Fitting a nanobody to a charged helical surface

How can a binder cover oily side chains without stranding the charges beside them? That is the problem posed by this site on a nucleotide modification associated domain-containing protein from a viral metagenome. Its helices mix tyrosines and methionines with acidic and basic residues, which need new polar partners if they are cut off from water.

The target sequence: MNRVEQMKTIQSRGLELFTKKNVDYGDAFAKYGVIGVLMRIEDKIQRSLSITKNGVNLVNDEGIRDTLLDLHNYAAMALMLLDEDTNT

The starting nanobody (VHH): QVQLVESGGGLVQAGGSLRLSCAASGRSISDFFMAWFRQAPGKEREFVAAVNRRGLASYADSVKGRFTISRDNAKNTVFLQMNSLKPEDTAVYYCAALYVDSPGMSDSDYDYWGQGTQVTVSS

Predicted complex (target, then binder):
């Protein structure tokens, strides 16, 4: 399997989710700033680790897949805000 | 099912302090990203502060350095310490809870909202 094509597939799913949320609510994440976005990222990481500690089969757990897709998008959102703040 | 009840609002002179409390019942707030919002008459509701499950906090620029959000999971309560209050801080203050599994951060993504408590800052 080509890893570049796998990455493109994951990124396409992330873009779909981001586009839907952004169309509905605009840039709602921006009011929280980079720190607030990172705080949400931390909560989602801890949620994922709690799932693994409870012995849940990660391959079949749609909750972990949804959480990881959120993390992908939240990291991108934090980068968007960092680019705005530097103004360099 | 979670109910959020704010308290501690009131009338205070500019430069004064107030401490708001948000008592939750029904479920532990340990599963929630918690926030305070406020709405002044004739204005849109605006973000004030947020605290994640482990106690990290973020603030709107207009309140940084003056307000402190905190949470006490054992008491199932979130606090907002408001110092150096200004007349422009006058608003109804709302506590809100966002489940950690929720994908968004918009106002409509918050699962529970309190009824609000009035804060009035006189000049």
């Amino acid at each position: 399997m080509n890893r570049v094509e796998q990455m493109k597939t994951i990124q396409s799913r992330g873009l779909e989710l981001f586009t839907k949320k952004n169309v509905d609510y605009g840039d709602a994440f921006a009011k929280y700033g980079v720190i607030g976005v990172l705080m949400r990222i931390e909560d989602k990481i801890q949620r994922s680790l709690s799932i693994t500690k409870n012995g849940v089969n990660l391959v079949n757990d749609e909750g972990i897949r949804d959480t990881l897709l959120d993390l992908h998008n939240y990291a991108a959102m934090a980068l968007m805000l960092l680019d705005e703040d530097t103004n360099t | 099912q979670v109910q959020l009840v704010e308290s501690g609002g009131g009338l205070v002179q500019a430069g004064g302090s107030l401490r708001l409390s948000c008592a939750a019942s029904g479920r532990s707030i340990s599963d929630f990203f918690m926030a305070w919002f406020r709405q002044a008459p004739g204005k849109e509701r605006e973000f004030v502060a947020a605290v994640n499950r482990r106690g990290l906090a973020s603030y709107a620029d207009s309140v940084k350095g003056r307000f402190t959000i905190s949470r006490d999971n054992a008491k199932n309560t979130v606090f907002l310490q408001m110092n150096s209050l200004k007349p422009e801080d006058t608003a109804v203050y709302y506590c809100a809870a966002l489940y950690v599994d929720s994908p968004g951060m918009s106002d409509s993504d918050y699962d529970y909202w309190g009824q609000g408590t009035q804060v009035t800052v006189s000049s």

Every structure and binding effect described here is a computed prediction, not a measurement. Numbering runs sequentially along each chain, without an antibody scheme. All swaps are in the binder, and each mutant is built from and compared with the reference, the best design so far. Swaps come in pairs, so an outcome belongs to both.

What do p.Leu98Gly and p.Ser106Pro do in the CDR3 loop? The mutant ranks far lower. In the reference, Leu98 rests against target Arg40 and Ser106 against target Tyr25, but the mutant cannot be placed reliably. Glycine removes a side chain and proline restricts the backbone, so either might disturb the loop.

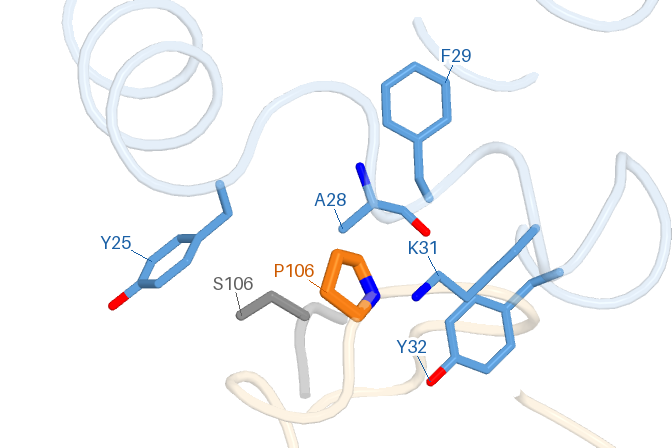
The p.Ser106Pro swap laid onto the reference pose near target Tyr25, Ala28 and Tyr32, with the old side chain gray, the new one orange and target residues blue. These views use one predicted model apiece and draw its polar contacts as dashes; only those that persist from model to model count as bonds in the text.

How does p.Ala57Ile in CDR2 fare with p.Gly104Phe in CDR3? Computed binding drops sharply. Ala57 only grazes target Ile35 and Met39, while the Gly104 backbone hydrogen-bonds to target Arg40 and Tyr74. No dependable pose emerges. A backbone held so close may leave no room for a phenyl ring.

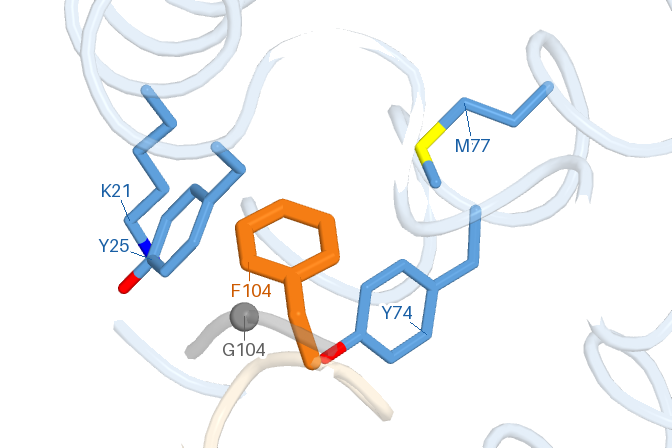
The p.Gly104Phe swap with target Lys21, Tyr25, Tyr74 and Met77.

What follows from p.Tyr99Arg and p.Asp107Ser, both in CDR3? This mutant ranks higher and becomes the reference, so both swaps carry forward. Where Tyr99 merely brushed target Arg40, Arg99 hydrogen-bonds to it through the backbone. Binder Val100 gains a backbone bond to the same residue and settles against target Lys44 and Arg47.

There are losses too: Ser107 gives up the salt bridge that Asp107 made with target Lys31, and binder Tyr110 stops leaning on target Tyr32. Since the gains involve backbone and a neighbour, the benefit may come from a better-seated loop.

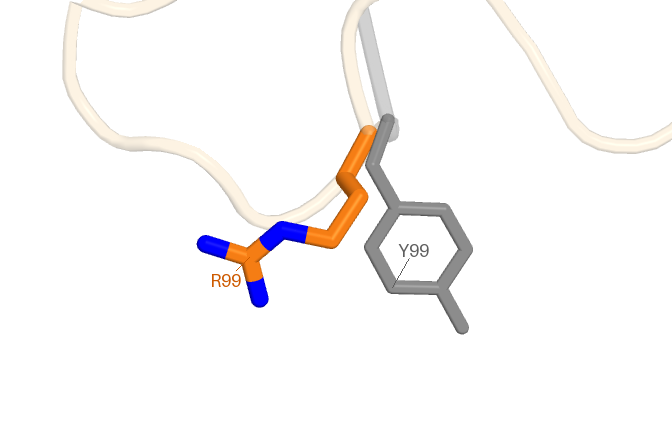
The p.Tyr99Arg swap, with no target residue close enough to be drawn.

What about the adjacent CDR3 swaps p.Val100Ser and p.Asp101Glu? The pair ranks much lower. Val100 lies against target Asp43, Lys44 and Arg47, whereas Asp101 makes only glancing contact in this reference. The mutant's position is uncertain, but serine would offer less nonpolar surface to the carbon stems of those charged residues.

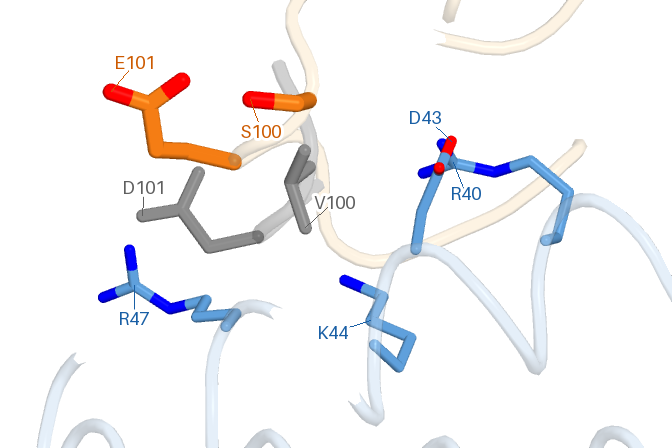
The p.Val100Ser and p.Asp101Glu swaps with target Arg40, Asp43, Lys44 and Arg47.

Where does p.Phe33Leu in CDR1, together with p.Ser58Leu in CDR2, leave the design? It ranks far below the reference. Phe33 sits against target Tyr32, Met39 and Arg40, and Ser58 touches Met39 and hydrogen-bonds to the Tyr32 backbone. No trustworthy complex is predicted. Leucine supplies neither the flat ring nor the hydroxyl, and either loss could matter.

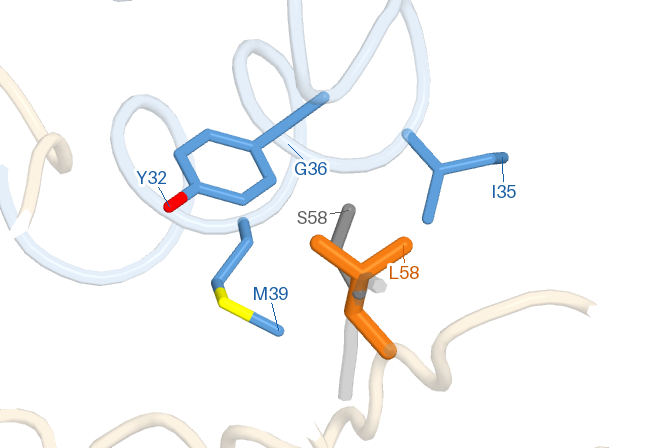
The p.Ser58Leu swap with target Tyr32, Ile35, Gly36 and Met39.

What is the effect of p.Arg54Lys in CDR2 with p.Pro103Ala in CDR3? Computed binding goes down. Lys54 lies against target Glu42 and Gln46 but lacks the salt bridge that Arg54 makes with Glu42. Ala103 keeps the backbone bond to target Tyr74 and adds contact with target Lys21. Positive charge alone may not replace arginine's forked tip, and losing proline could also loosen the loop.

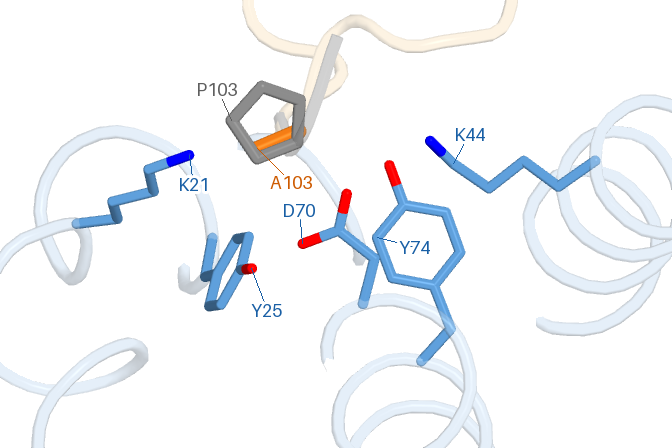
The p.Pro103Ala swap with target Lys21, Tyr25, Asp70 and Tyr74.

How do p.Arg54Gly and p.Leu98Gln compare with the reference? They rank far lower, and the binding geometry is unresolved. Glycine cannot form the salt bridge to target Glu42, and glutamine puts a polar amide where leucine meets target Arg40. Both are plausible costs.

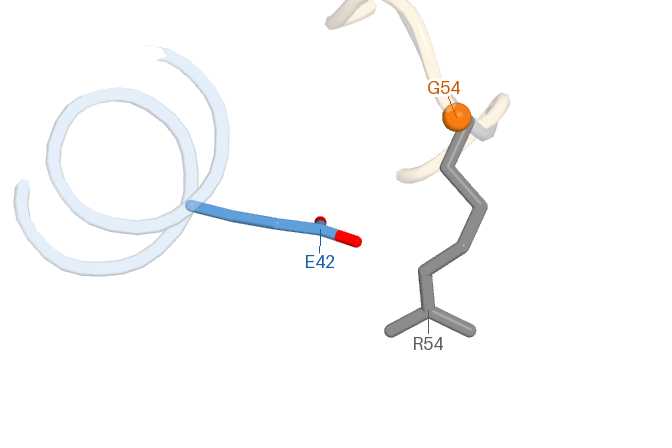
The p.Arg54Gly swap with target Glu42.

What happens when p.Arg54Lys is paired with p.Ser102Met in CDR3? Computed binding falls steeply. The Ser102 backbone hydrogen-bonds to target Arg40 and Lys44, but the mutant has no credible placement. Lys54 still allowed a pose when paired with Ala103, which suggests that the long methionine adds trouble of its own, perhaps by crowding.

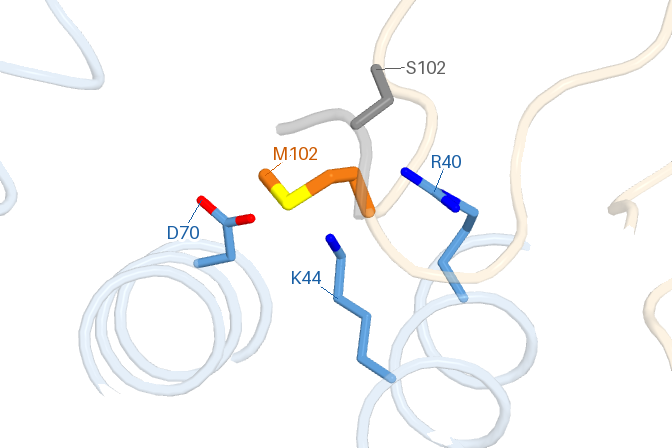
The p.Ser102Met swap laid onto the reference pose near target Arg40, Lys44 and Asp70.

What comes of p.Leu98Arg and p.Tyr110Phe, at opposite ends of CDR3? The ranking is much lower, with no convincing pose. Arg98 would bring a positive charge next to target Arg40, where leucine offers a neutral surface. Phe110 lacks the hydroxyl, the likely source of Tyr110's hydrogen bond to target Tyr32.

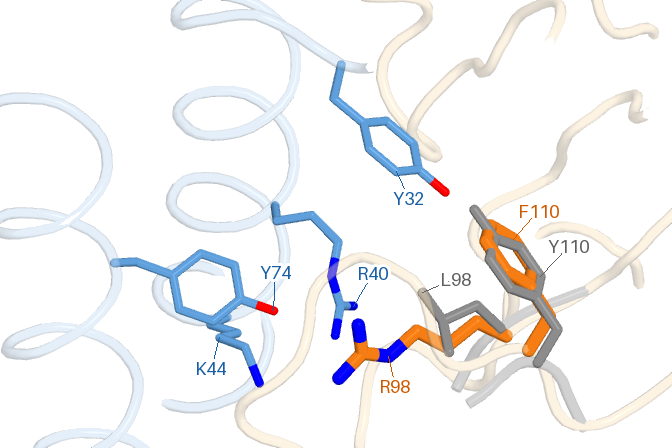
The p.Leu98Arg and p.Tyr110Phe swaps laid onto the reference pose near target Tyr32, Arg40, Lys44 and Tyr74.

How does the combination of p.Arg54His and p.Leu98Asn perform? Computed binding goes down a long way, and the new contacts cannot be read reliably. Histidine is shorter than arginine and mostly uncharged, making it a doubtful partner for target Glu42. Asparagine is close to leucine in size but polar, so it may cover target Arg40 poorly.

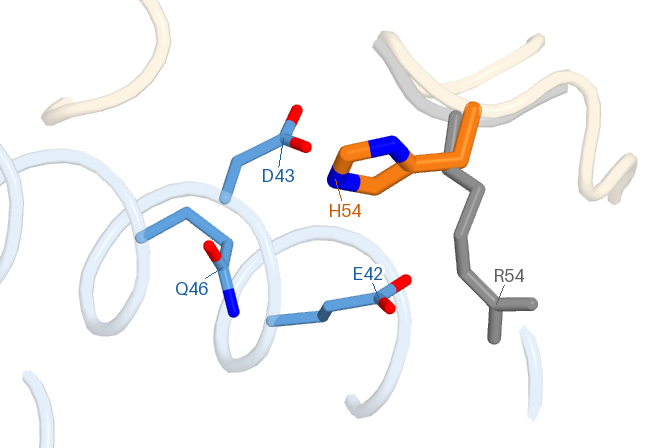
The p.Arg54His swap laid onto the reference pose near target Glu42, Asp43 and Gln46.

What do p.Phe33Trp in CDR1 and p.Ser108Gly in CDR3 bring? The mutant ranks far lower and finds no well-defined position. Ser108 has no lasting target contact in the reference, so suspicion falls on tryptophan, which may not fit Phe33's space beside target Tyr32, Met39 and Arg40. A more flexible CDR3 could also contribute.

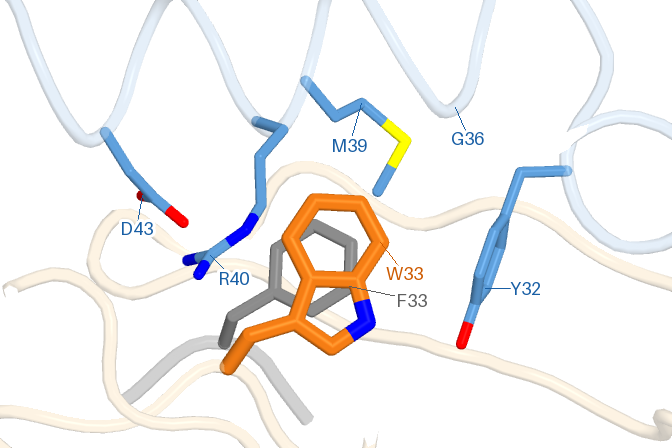
The p.Phe33Trp swap with target Tyr32, Gly36, Met39 and Arg40.

And p.Phe33Ile with p.Ser102Gly? Computed binding is greatly reduced, and the docking is uncertain. Branched isoleucine cannot copy the flat face that Phe33 presents to the target. Glycine keeps the backbone atoms that bond to target Arg40 and Lys44, but may hold them less steadily than serine does.

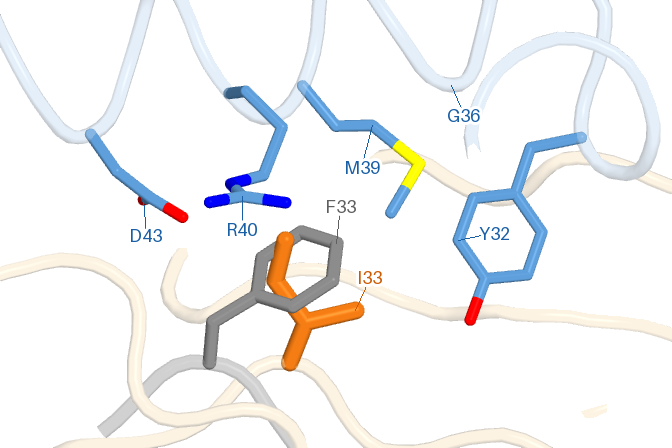
The p.Phe33Ile swap with target Tyr32, Gly36, Met39 and Arg40.

What results from p.Arg53Pro in CDR2 and p.Ser106Tyr in CDR3? The pair ranks far below the reference. Arg53 touches target Asp43 and hydrogen-bonds to it through the backbone, while Ser106 just skims target Asp24 and Ala28. The mutant yields no reliable structure of the complex. Proline has no backbone NH to donate, and tyrosine's rigid ring may be hard to accommodate.

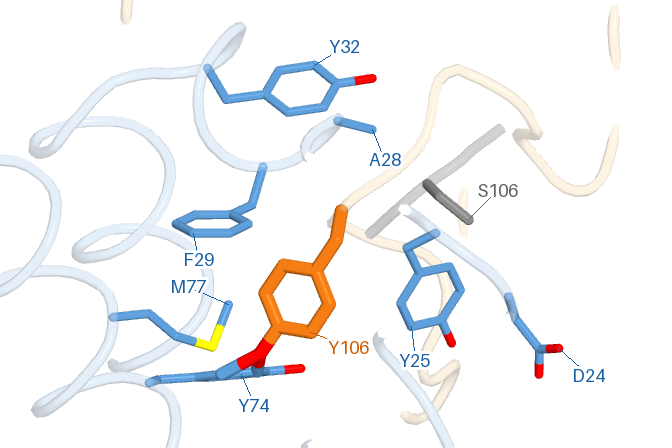
The p.Ser106Tyr swap with target Asp24, Tyr25, Ala28 and Tyr32.

How do the CDR3 neighbours p.Met105Trp and p.Ser106Lys fare? Computed binding goes up, and the mutant carrying both becomes the reference. Met105 lay against target Tyr32, Val37, Arg40 and Tyr74. Trp105 keeps these contacts and the backbone bond to Tyr32, and also reaches target Tyr25, Ala28, Phe29, Gly36 and Met77. Its broad ring seems to fill this aromatic, largely nonpolar pocket more completely.

Lys106 extends along target Asp24, Tyr25 and Ala28, and hydrogen-bonds to the Asp24 backbone, reaching where serine hardly did. Together the gains apparently outweigh the loss of hydrogen bonds from binder Ser58 to target Tyr32, and from binder Arg99 and Val100 to target Arg40. The credit cannot be divided between the swaps.

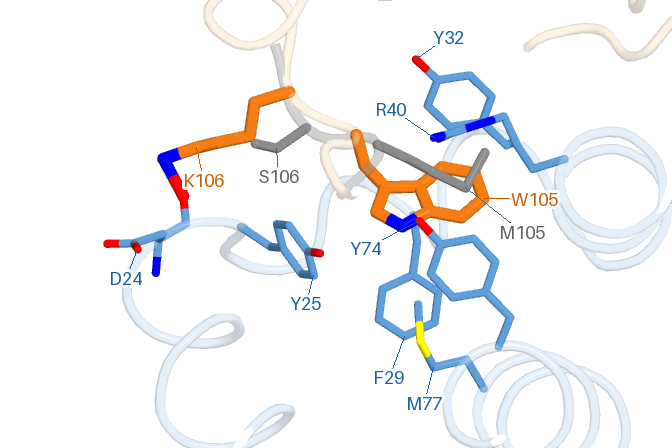
The p.Met105Trp and p.Ser106Lys swaps with target Asp24, Tyr25, Phe29, Tyr32, Arg40, Tyr74 and Met77.

What changes with p.Leu56Val in CDR2 and p.Pro103Tyr in CDR3? The mutant ranks much lower. The shorter Val56 only grazes target Met39, which leucine covered. Tyr103 trades proline's backbone bonds to target Tyr25 and Tyr74 for one to target Lys21, and meets target Asp66 and Asp70.

Elsewhere, binder Phe47 leaves target Lys31, binder Ala50 leaves target Tyr32, and binder Asn52 loses its bond to the target Met39 backbone. New contacts appear, including binder Phe37 against target Tyr32, so the nanobody seems to shift into a less favorable seat.

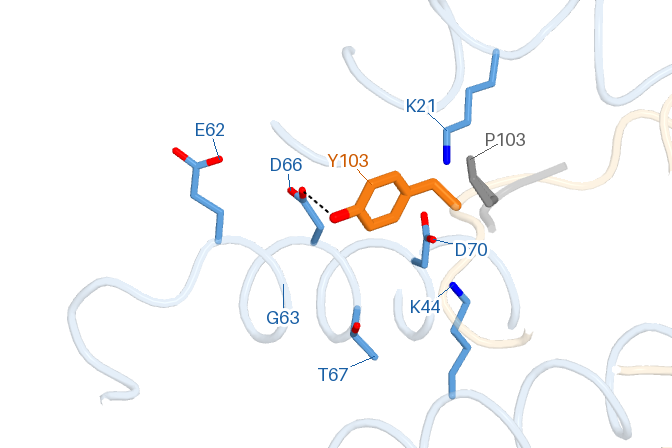
The p.Pro103Tyr swap with target Lys21, Lys44, Asp66 and Asp70.

What do p.Arg54Asn and p.Ser58Val do within CDR2? Computed binding declines steeply. Asn54 hydrogen-bonds to target Glu42 and Gln46, but the salt bridge is gone. Val58 touches target Met39 as serine did, while binder Phe47 and Ala50 lose contact with target Lys31 and Tyr32, respectively. Neutral bonds may be a poor substitute for the charge pair, and valine may nudge the binder aside.

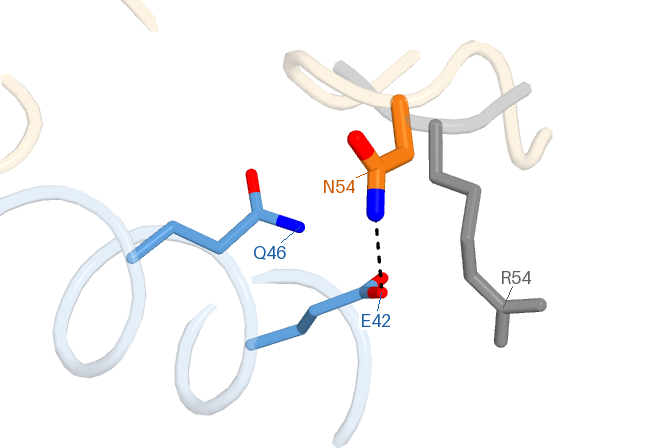
The p.Arg54Asn swap with target Glu42 and Gln46.

How does p.Leu98Glu behave alongside p.Ser102Gly? The ranking falls far, with no believable pose. Glutamate could in principle pair with target Arg40, but it replaces leucine's nonpolar contact, and opposite charges help only when their geometry suits. Gly102 may also slacken the backbone that holds target Arg40 and Lys44.

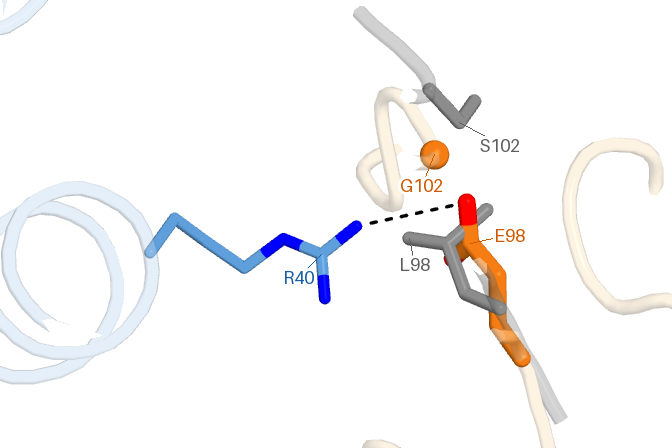
The p.Ser102Gly and p.Leu98Glu swaps with target Arg40.

What is the outcome of p.Phe33Leu with p.Leu98Ala? Computed binding goes down heavily, and the mutant's placement is unclear. Both original side chains rest on target Arg40, and both replacements are smaller. They remain nonpolar, which suggests that size and shape matter here as well as oiliness.

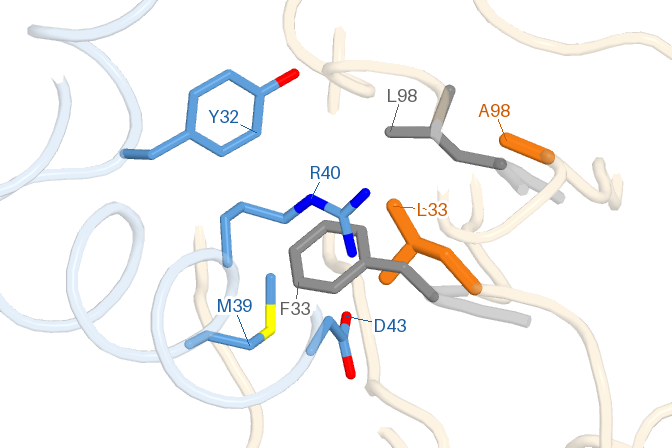
The p.Phe33Leu and p.Leu98Ala swaps with target Tyr32, Met39, Arg40 and Asp43.

The best design overall carries p.Tyr99Arg, p.Met105Trp, p.Ser106Lys and p.Asp107Ser. It ranks far higher than the start, and its predicted interface is moderately confident.

Its sequence: QVQLVESGGGLVQAGGSLRLSCAASGRSISDFFMAWFRQAPGKEREFVAAVNRRGLASYADSVKGRFTISRDNAKNTVFLQMNSLKPEDTAVYYCAALRVDSPGWKSSDYDYWGQGTQVTVSS

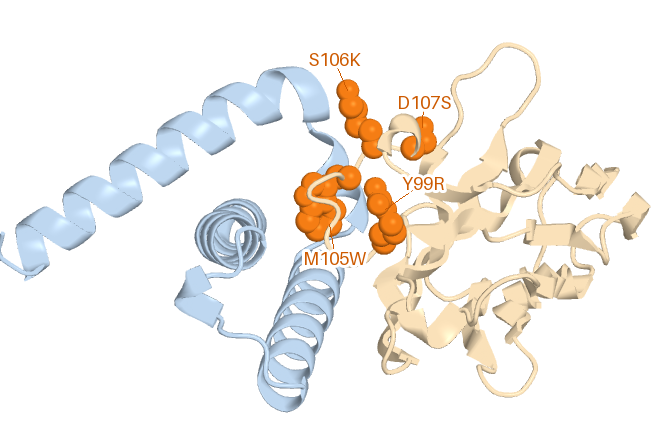
The whole final complex, with the target pale blue, the binder pale orange and the side chains that differ from the start as orange spheres.

What does this target want from a binder? The predictions favor a large aromatic at binder position 105, in the pocket lined by target Tyr25, Phe29, Tyr32, Val37 and Tyr74, together with a long, flexible lysine at 106. They also favor keeping binder Phe33 and Leu98 against target Arg40, Val100 against target Lys44 and Arg47, and Leu56 on target Met39. Among polar contacts, they support arginine at 54 for target Glu42, and a compact Ser102, Pro103, Gly104 stretch whose backbone bonds to the target. The salt bridge from position 107 appears dispensable, at least alongside Arg99.

The predictions disfavor added bulk at 102 to 104, larger nonpolar residues at 58, a smaller or larger side chain at 33, and small, polar or charged residues at 98. Each warning rests on paired swaps, often without a reliable pose, so the best supported are those that recur with different partners, especially at 33, 54 and 98.